The target was a DUF6252 family protein from Pontibacter, possibly a single domain of it, and the binder was a 65-residue minibinder. All structures and binding outcomes here were computed, not measured.

Target sequence: MLPQPPGALAFQFSPDAWAAAPDEFVSVKKNGLAWAGVPEMHLNKATSTLTLLGIANRPADEEVLVLKLKFEGPGTYSLTKQQAYYYTTAGGHELTSAYELASCAAGVLEISGYDPAEMLLEGSFRVVLTKEQGGPETNAEAVTFTEGRFRGRVAI

Starting design: GLEVEVLKKYSMTLPDGVIFYIFEFKDENGEWFIAMVEKDGDDIDVDVDDLYDKDEIKEVVKELI

The two are predicted to dock like this:
């Protein structure tokens, strides 16, 4: 008899609710350092707009990565202006930084796996984001996300 | 007019007194979207996806700021 995997039953989640499911993740190098977020995915069926969020440290000192695209199934997507953002918060309501794609910049996202029965998506990404005009001088001028990977289920 | 659900509202006050907001909204079709707003005294500037009418979003955010 094979032992039951210890993680299957031991991962009873807390009611505080936004820990990722065991098989869901956002993982990336942020300015060269490992960064992880809890995925949230939204699909607007009328417009086919897919929005992927990677969220760290909610609700207090949050970091939010946002990637947006017109979903057409597995494949490679260019990300342009208004399709990627990154922002940080404090105290659940104060912005401390904000970043977006510059007009002449492009990111890339690949959807390599799609399970329509579970509405499960997985893939990779890279993007370089520029500080919002007028942002604090102490904030970095850019935030670079490389070697990004994600796996998550679309919320309905 | 335009109906949205406010999911998140974040702000910071810039050194010159301008207030910068990020709103996370869901529209009546269920689409999540972000709006970036600058308030400089009575002047409100909105940056939002071209799918949305900036004047309608401006009227919505006036009730929220």
């Amino acid at each position: 008899m094979l032992p039951q995997p210890p993680g299957a039953l031991a991962f009873q989640f807390s009611p505080d609710a936004w820990a990722a499911a065991p098989d869901e993740f956002v993982s990336v190098k942020k300015n060269g350092l490992a960064w992880a977020g809890v995925p949230e995915m939204h699909l607007n069926k009328a417009t086919s707009t897919l929005t992927l969020l990677g969220i760290a440290n909610r609700p207090a000192d949050e970091e939010v990565l946002v990637l947006k695209l017109k979903f057409e199934g597995p494949g490679t997507y260019s990300l342009t202006k208004q399709q990627a953002y990154y922002y940080t918060t404090a105290g659940g309501h104060e912005l401390t930084s904000a970043y977006e794609l510059a007009s002449c910049a492009a990111g890339v996202l690949e959807i390599s796996g799609y399970d329509p029965a579970e509405m499960l998506l997985e893939g990779s990404f890279r993007v370089v984001l520029t500080k919002e005009q007028g942002g604090p001088e102490t904030n970095a001028e850019a935030v670079t996300f490389t070697e990004g990977r994600f796996r998550g289920r679309v919320a309905i | 007019g335009l109906e949205v659900e406010v999911l998140k509202k974040y702000s910071m006050t810039l050194p010159d007194g301008v207030i910068f907001y990020i709103f996370e909204f869901k529209d009546e079709n269920g689409e999540w979207f972000i709006a970036m707003v600058e308030k400089d005294g009575d002047d409100i500037d909105v940056d939002v996806d071209d799918l949305y009418d900036k004047d309608e979003i401006k009227e919505v955010v006036k009730e929220l700021i």

The binder's first strand paired with the target's, Ser11 making backbone hydrogen bonds to target His93 and Leu95. Binder Tyr10, Met12, Phe20 and Ile22 gathered around that leucine, and Glu24 hydrogen-bonded to target Tyr87. On the third strand, Trp32 lay against target His42, Thr51, Leu53 and Val66, while Ile34 and Met36 met target Tyr85. In a loop, binder Asp49 formed a salt bridge with target Lys68.

## Design 1

Y10R with E24R greatly weakened predicted binding, and no reliable pose emerged. Binder Tyr10 had hydrogen-bonded to target Glu62 and rested against Tyr87, Thr89, Gly92, His93 and Leu95. Arginine may have suited neither that ring's pocket nor Glu24's bond to Tyr87.

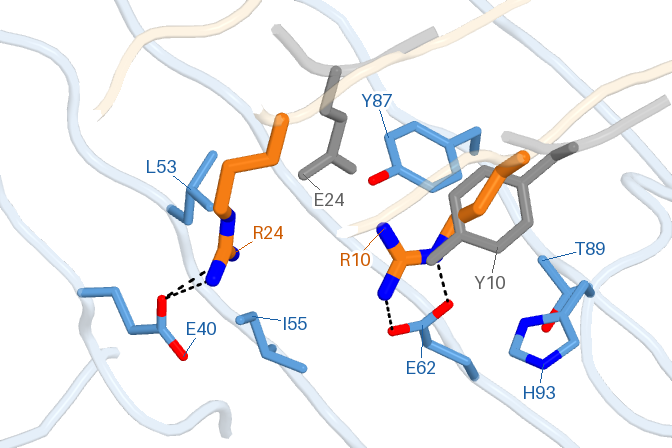
Y10R and E24R near target Glu62, Tyr87 and His93, with old side chains gray, new ones orange and target residues blue. These views use one predicted model apiece and draw its polar contacts as dashes; some don't hold up in repeat predictions, and the text doesn't count them.

## Design 2

On this prediction, S11G and M12F made binding much weaker, leaving the pose uncertain. Flexible glycine could have loosened the strand pairing, and a rigid ring may have fitted poorly where Met12 had met target Leu95 and Pro136.

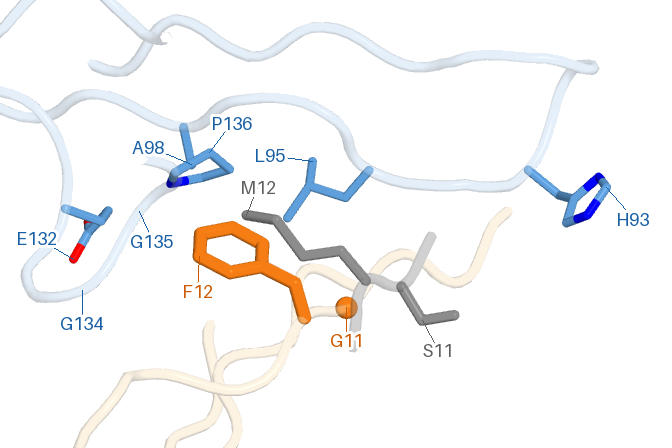
S11G and M12F beside target His93, Leu95 and Pro136.

## Design 3

Computed affinity following L14I and D49E turned out higher, and both were carried forward. Ile14 still touched target Gly134, now joined by binder Pro15, and Glu49 kept the salt bridge to target Lys68. Isoleucine's preference for strands or glutamate's longer reach may have helped.

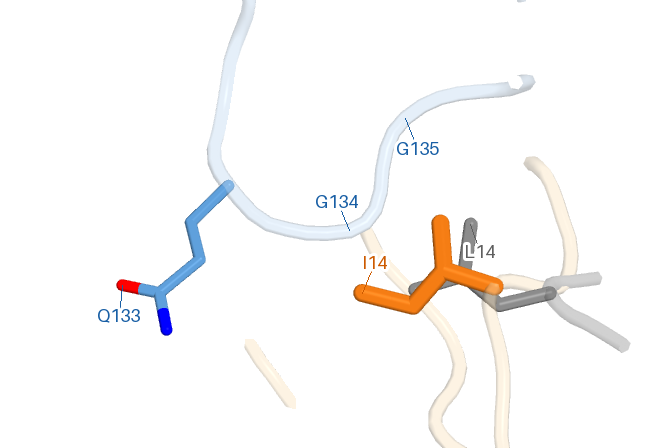
L14I beside target Gln133, Gly134 and Gly135.

## Design 4

For P15S and E49A, the predicted consequence was a loss of binding. Ser15 only grazed target Gly134, and Ala49 touched target Lys68 but could not pair with its charge. Hydrogen bonds to target Asn44 and Gln82 also disappeared, suggesting a wider loosening.

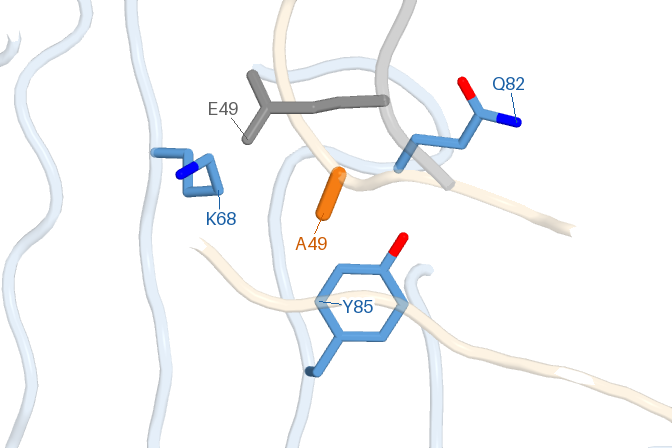
E49A near target Lys68, Gln82 and Tyr85.

## Design 5

Carrying M12W and I22E, the binder was severely impaired in modelled binding and took a different pose. Trp12 left target Pro136 for the area around Tyr87 and His93. Glu22 hydrogen-bonded to Tyr87, replacing isoleucine's packing on Tyr87 and Leu95, probably a poor trade on a hydrophobic patch.

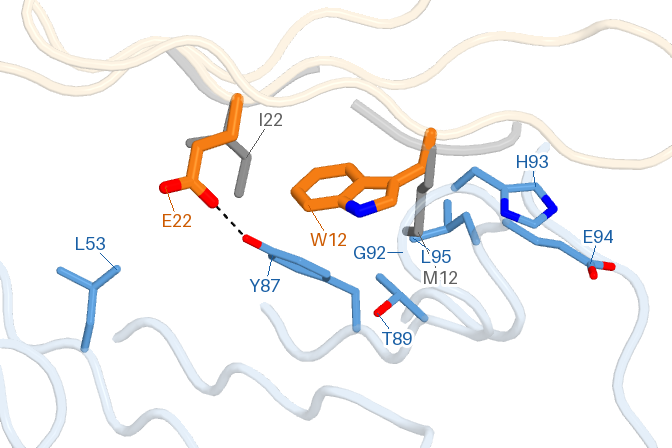
M12W and I22E near target Tyr87, His93 and Leu95, with the old binder overlaid on the new pose.

## Design 6

When M12F and E31Q were introduced into the running best, predicted binding fell sharply. Phe12 kept target Leu95 and Pro136 and added Gly135, while Gln31 kept hydrogen bonding to target Asn44. Binder Pro15 and Phe20, however, lost target Gly134 and Ala98 respectively, so the ring may have crowded its neighbours.

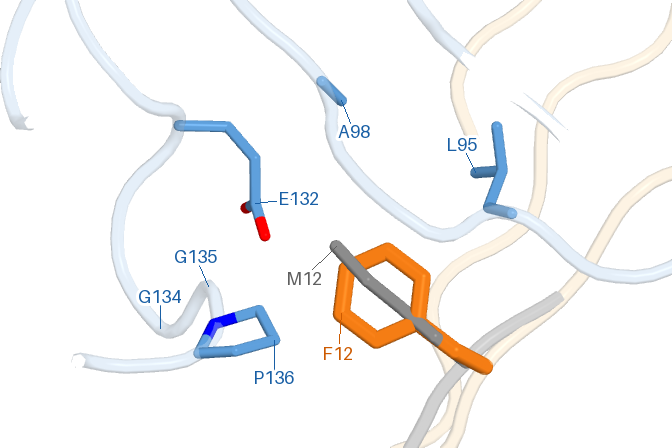
M12F beside target Leu95, Gly135 and Pro136.

## Design 7

E24S and E49N weakened computed binding considerably. In the running best, Glu24 reached target Tyr87 and made a salt bridge with Arg58, whereas the short serine held no stable contact. Neutral Asn49 only brushed target Lys68. Losing both charge pairs plausibly explained the drop.

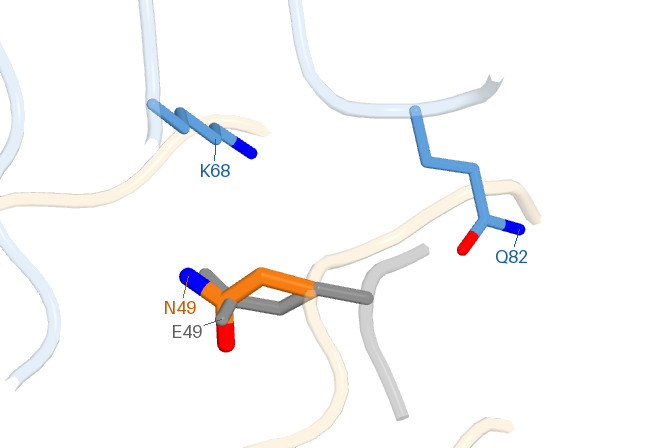
E49N near target Lys68 and Gln82.

## Design 8

I22V and M36I were predicted to make binding weaker. Val22 still met target Tyr87 and Leu95, and Ile36 still met target Tyr85. The contacts did not explain the loss, though shorter side chains may have filled the space less well.

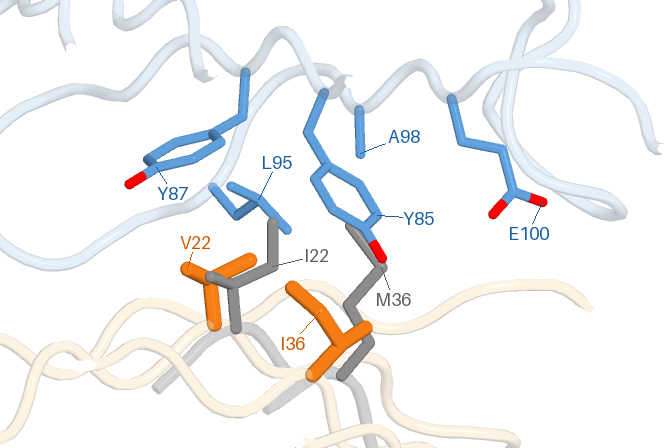
I22V and M36I facing target Tyr85, Tyr87 and Leu95.

## Design 9

Predicted affinity following Y10N and M36I was far lower. Asn10 retained target Thr89, His93 and Leu95 but lost Tyr87, Gly92 and the hydrogen bond to Glu62. Ile36 stayed on target Tyr85, making the missing ring the likelier cause.

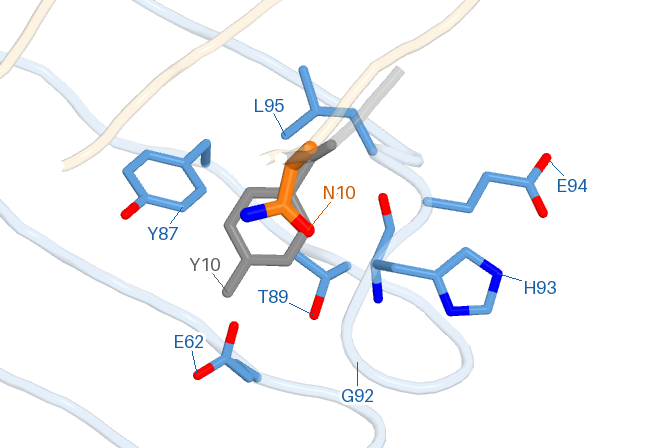
Y10N among target Glu62, Tyr87, Thr89 and His93.

## Design 10

M12Q and F20N brought a predicted gain in binding and entered the running best. Gln12 preserved methionine's packing on target Leu95 and Pro136, and its amide added hydrogen bonds to the backbone of Leu95 and Thr96. Asn20 gave up target Leu95 and Ala98, keeping only Glu132. Elsewhere, binder Glu31 gained a salt bridge with target Lys68. The new bonds may have outweighed the lost packing, though neither mutation was tested alone.

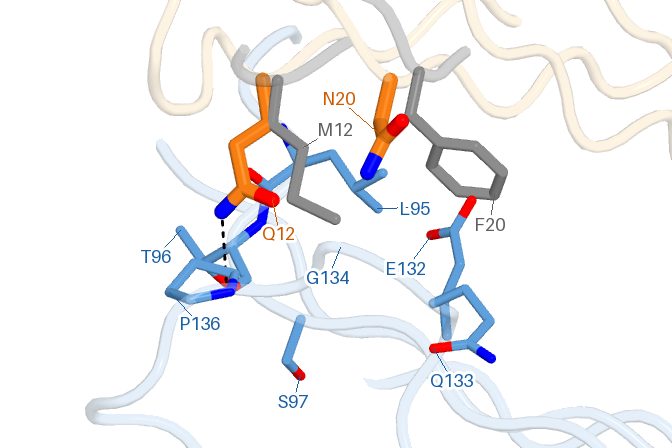
M12Q and F20N near target Leu95, Thr96, Glu132 and Pro136.

## Design 11

With I22V and E31H, the binder was greatly impaired in computed binding. Val22 kept the same partners. His31 still hydrogen-bonded to target Asn44 but lost glutamate's bond to Thr47 and salt bridge to Lys68. Binder Lys8 also lost a salt bridge, with target Glu62, so weaker charge pairing probably contributed.

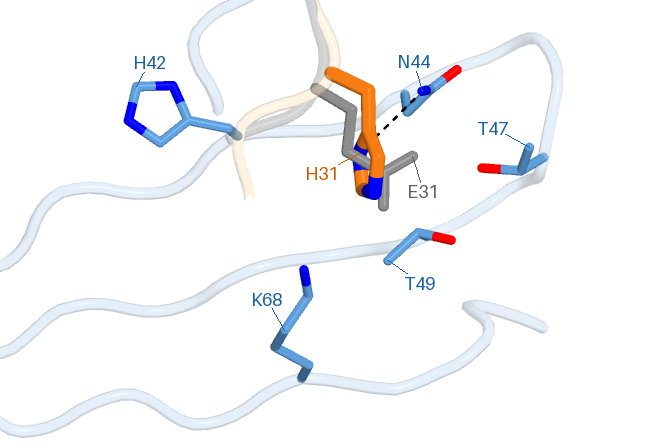
E31H near target Asn44, Thr47, Thr49 and Lys68.

## Design 12

Introducing E24S and E49H left predicted binding much weaker, with no dependable pose. As in design 7, the binder lost the acids that had engaged target Tyr87 and Lys68, and histidine seemed no substitute opposite a lysine.

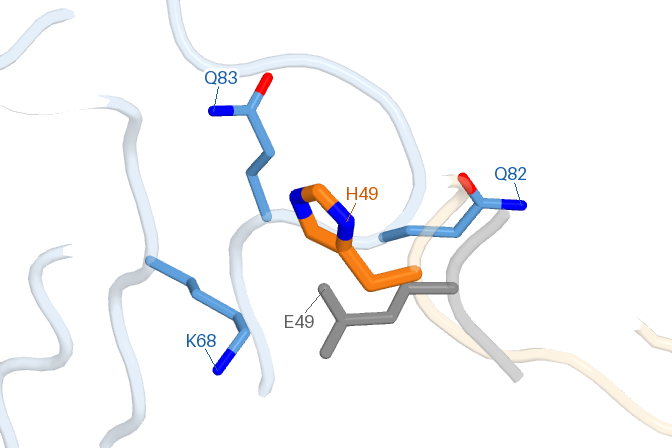
E49H near target Lys68, Gln82 and Gln83.

## Design 13

Y10F and N29L left modelled binding about as it was, and neither was kept. Phe10 lost the hydrogen bond to target Glu62 but preserved the ring's packing, while Leu29 only skimmed target Asn44, Ala46 and Thr47. The ring therefore seemed to matter more than its hydroxyl.

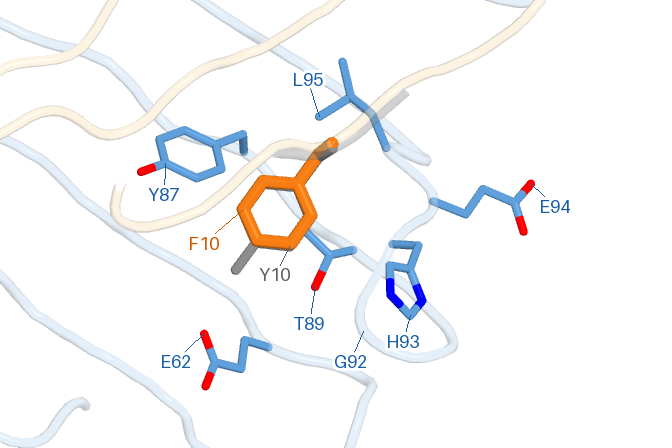
Y10F among target Glu62, Tyr87, His93 and Leu95.

## Design 14

By prediction, Y10H and I34F made binding far weaker, and the pose could not be settled. The smaller, more polar histidine may have filled the tyrosine's pocket poorly, or phenylalanine may have been too bulky where Ile34 had met target Tyr85.

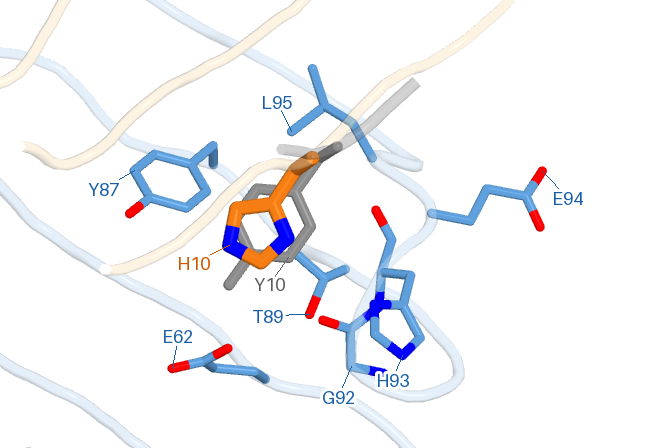
Y10H among target Glu62, Tyr87, Thr89 and Leu95.

## Design 15

Expected affinity following W32F and L51R was higher, and both were carried forward. Phe32 kept tryptophan's packing on target Leu53 and Val66 and the backbone bond to Lys68, and added Thr51, perhaps because the smaller ring seated better. Binder Leu51 had made no lasting contact, but Arg51 reached target Thr49, despite the like charge of nearby Lys68. Binder Asp50 also gained a hydrogen bond to target Gln82. Either mutation could have driven the gain.

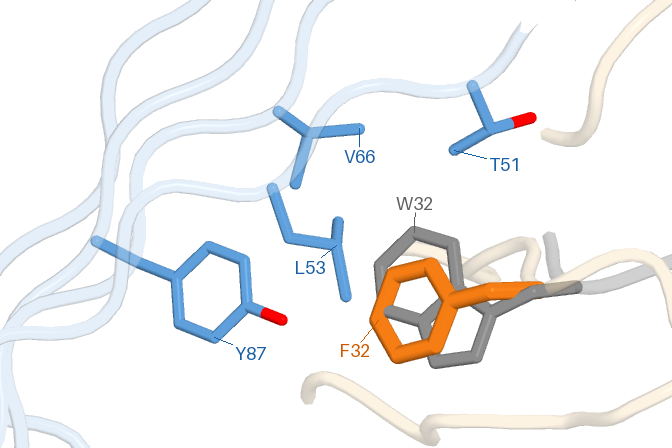
W32F facing target Thr51, Leu53 and Val66.

## Design 16

The computed consequence of I22Y and M36L was a large loss of binding. Tyr22 added target Ala98 to isoleucine's contacts, but binder Tyr10 lost target Tyr87 and Gln12 lost its bond to target Thr96, suggesting crowding. Leu36 kept target Glu132 but lacked methionine's reach to Tyr85 and Glu100.

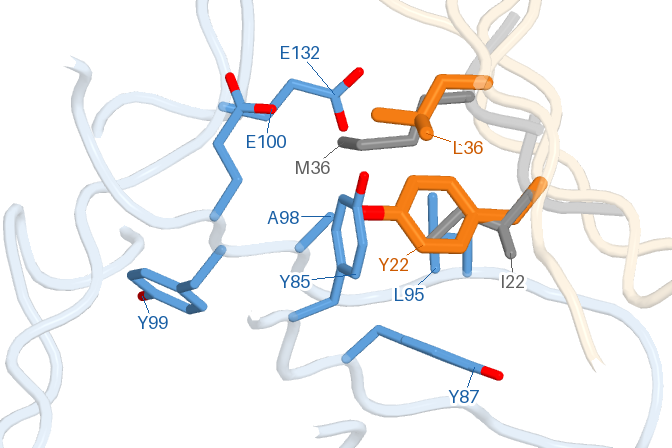
I22Y and M36L near target Tyr85, Tyr87, Leu95 and Glu132.

## The final design

Design 15 was the best overall, carrying M12Q, L14I, F20N, W32F, D49E and L51R. Its interface was modelled with confidence, and its predicted binding far exceeded the starting design's.

Final sequence: GLEVEVLKKYSQTIPDGVINYIFEFKDENGEFFIAMVEKDGDDIDVDVEDRYDKDEIKEVVKELI

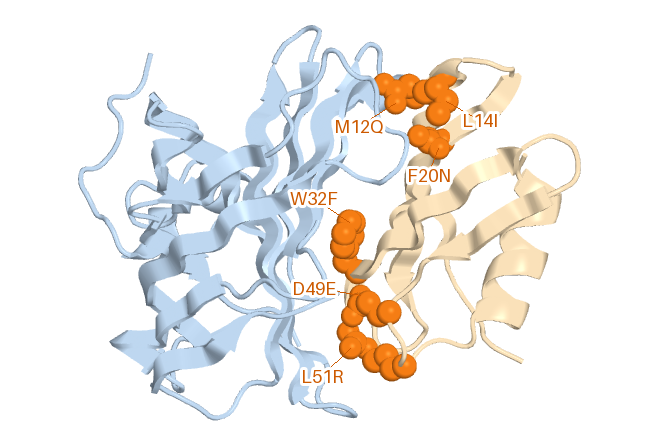
The final complex, with the target pale blue, the binder pale orange and side chains that differ from the start as orange spheres.

## What the target wants

Mutations always came in pairs, so each preference was an inference. The predictions favored a binder strand paired with target His93 and Leu95 through Ser11, flanked by tyrosine or phenylalanine at position 10 and a slender glutamine at 12 that could bond to the target's backbone. They favored fitted hydrophobic side chains: Ile22 on target Tyr87 and Leu95, Ile34 and Met36 on Tyr85, and Phe32 on Thr51, Leu53 and Val66. Binder glutamates supplied the polar anchors, Glu24 for target Tyr87, and Glu31 and Glu49 for Lys68.

The predictions argued against removing those acids, placing polar replacements at binder position 10 or large rings at 12, and changing the size or shape of residues 22, 34 and 36.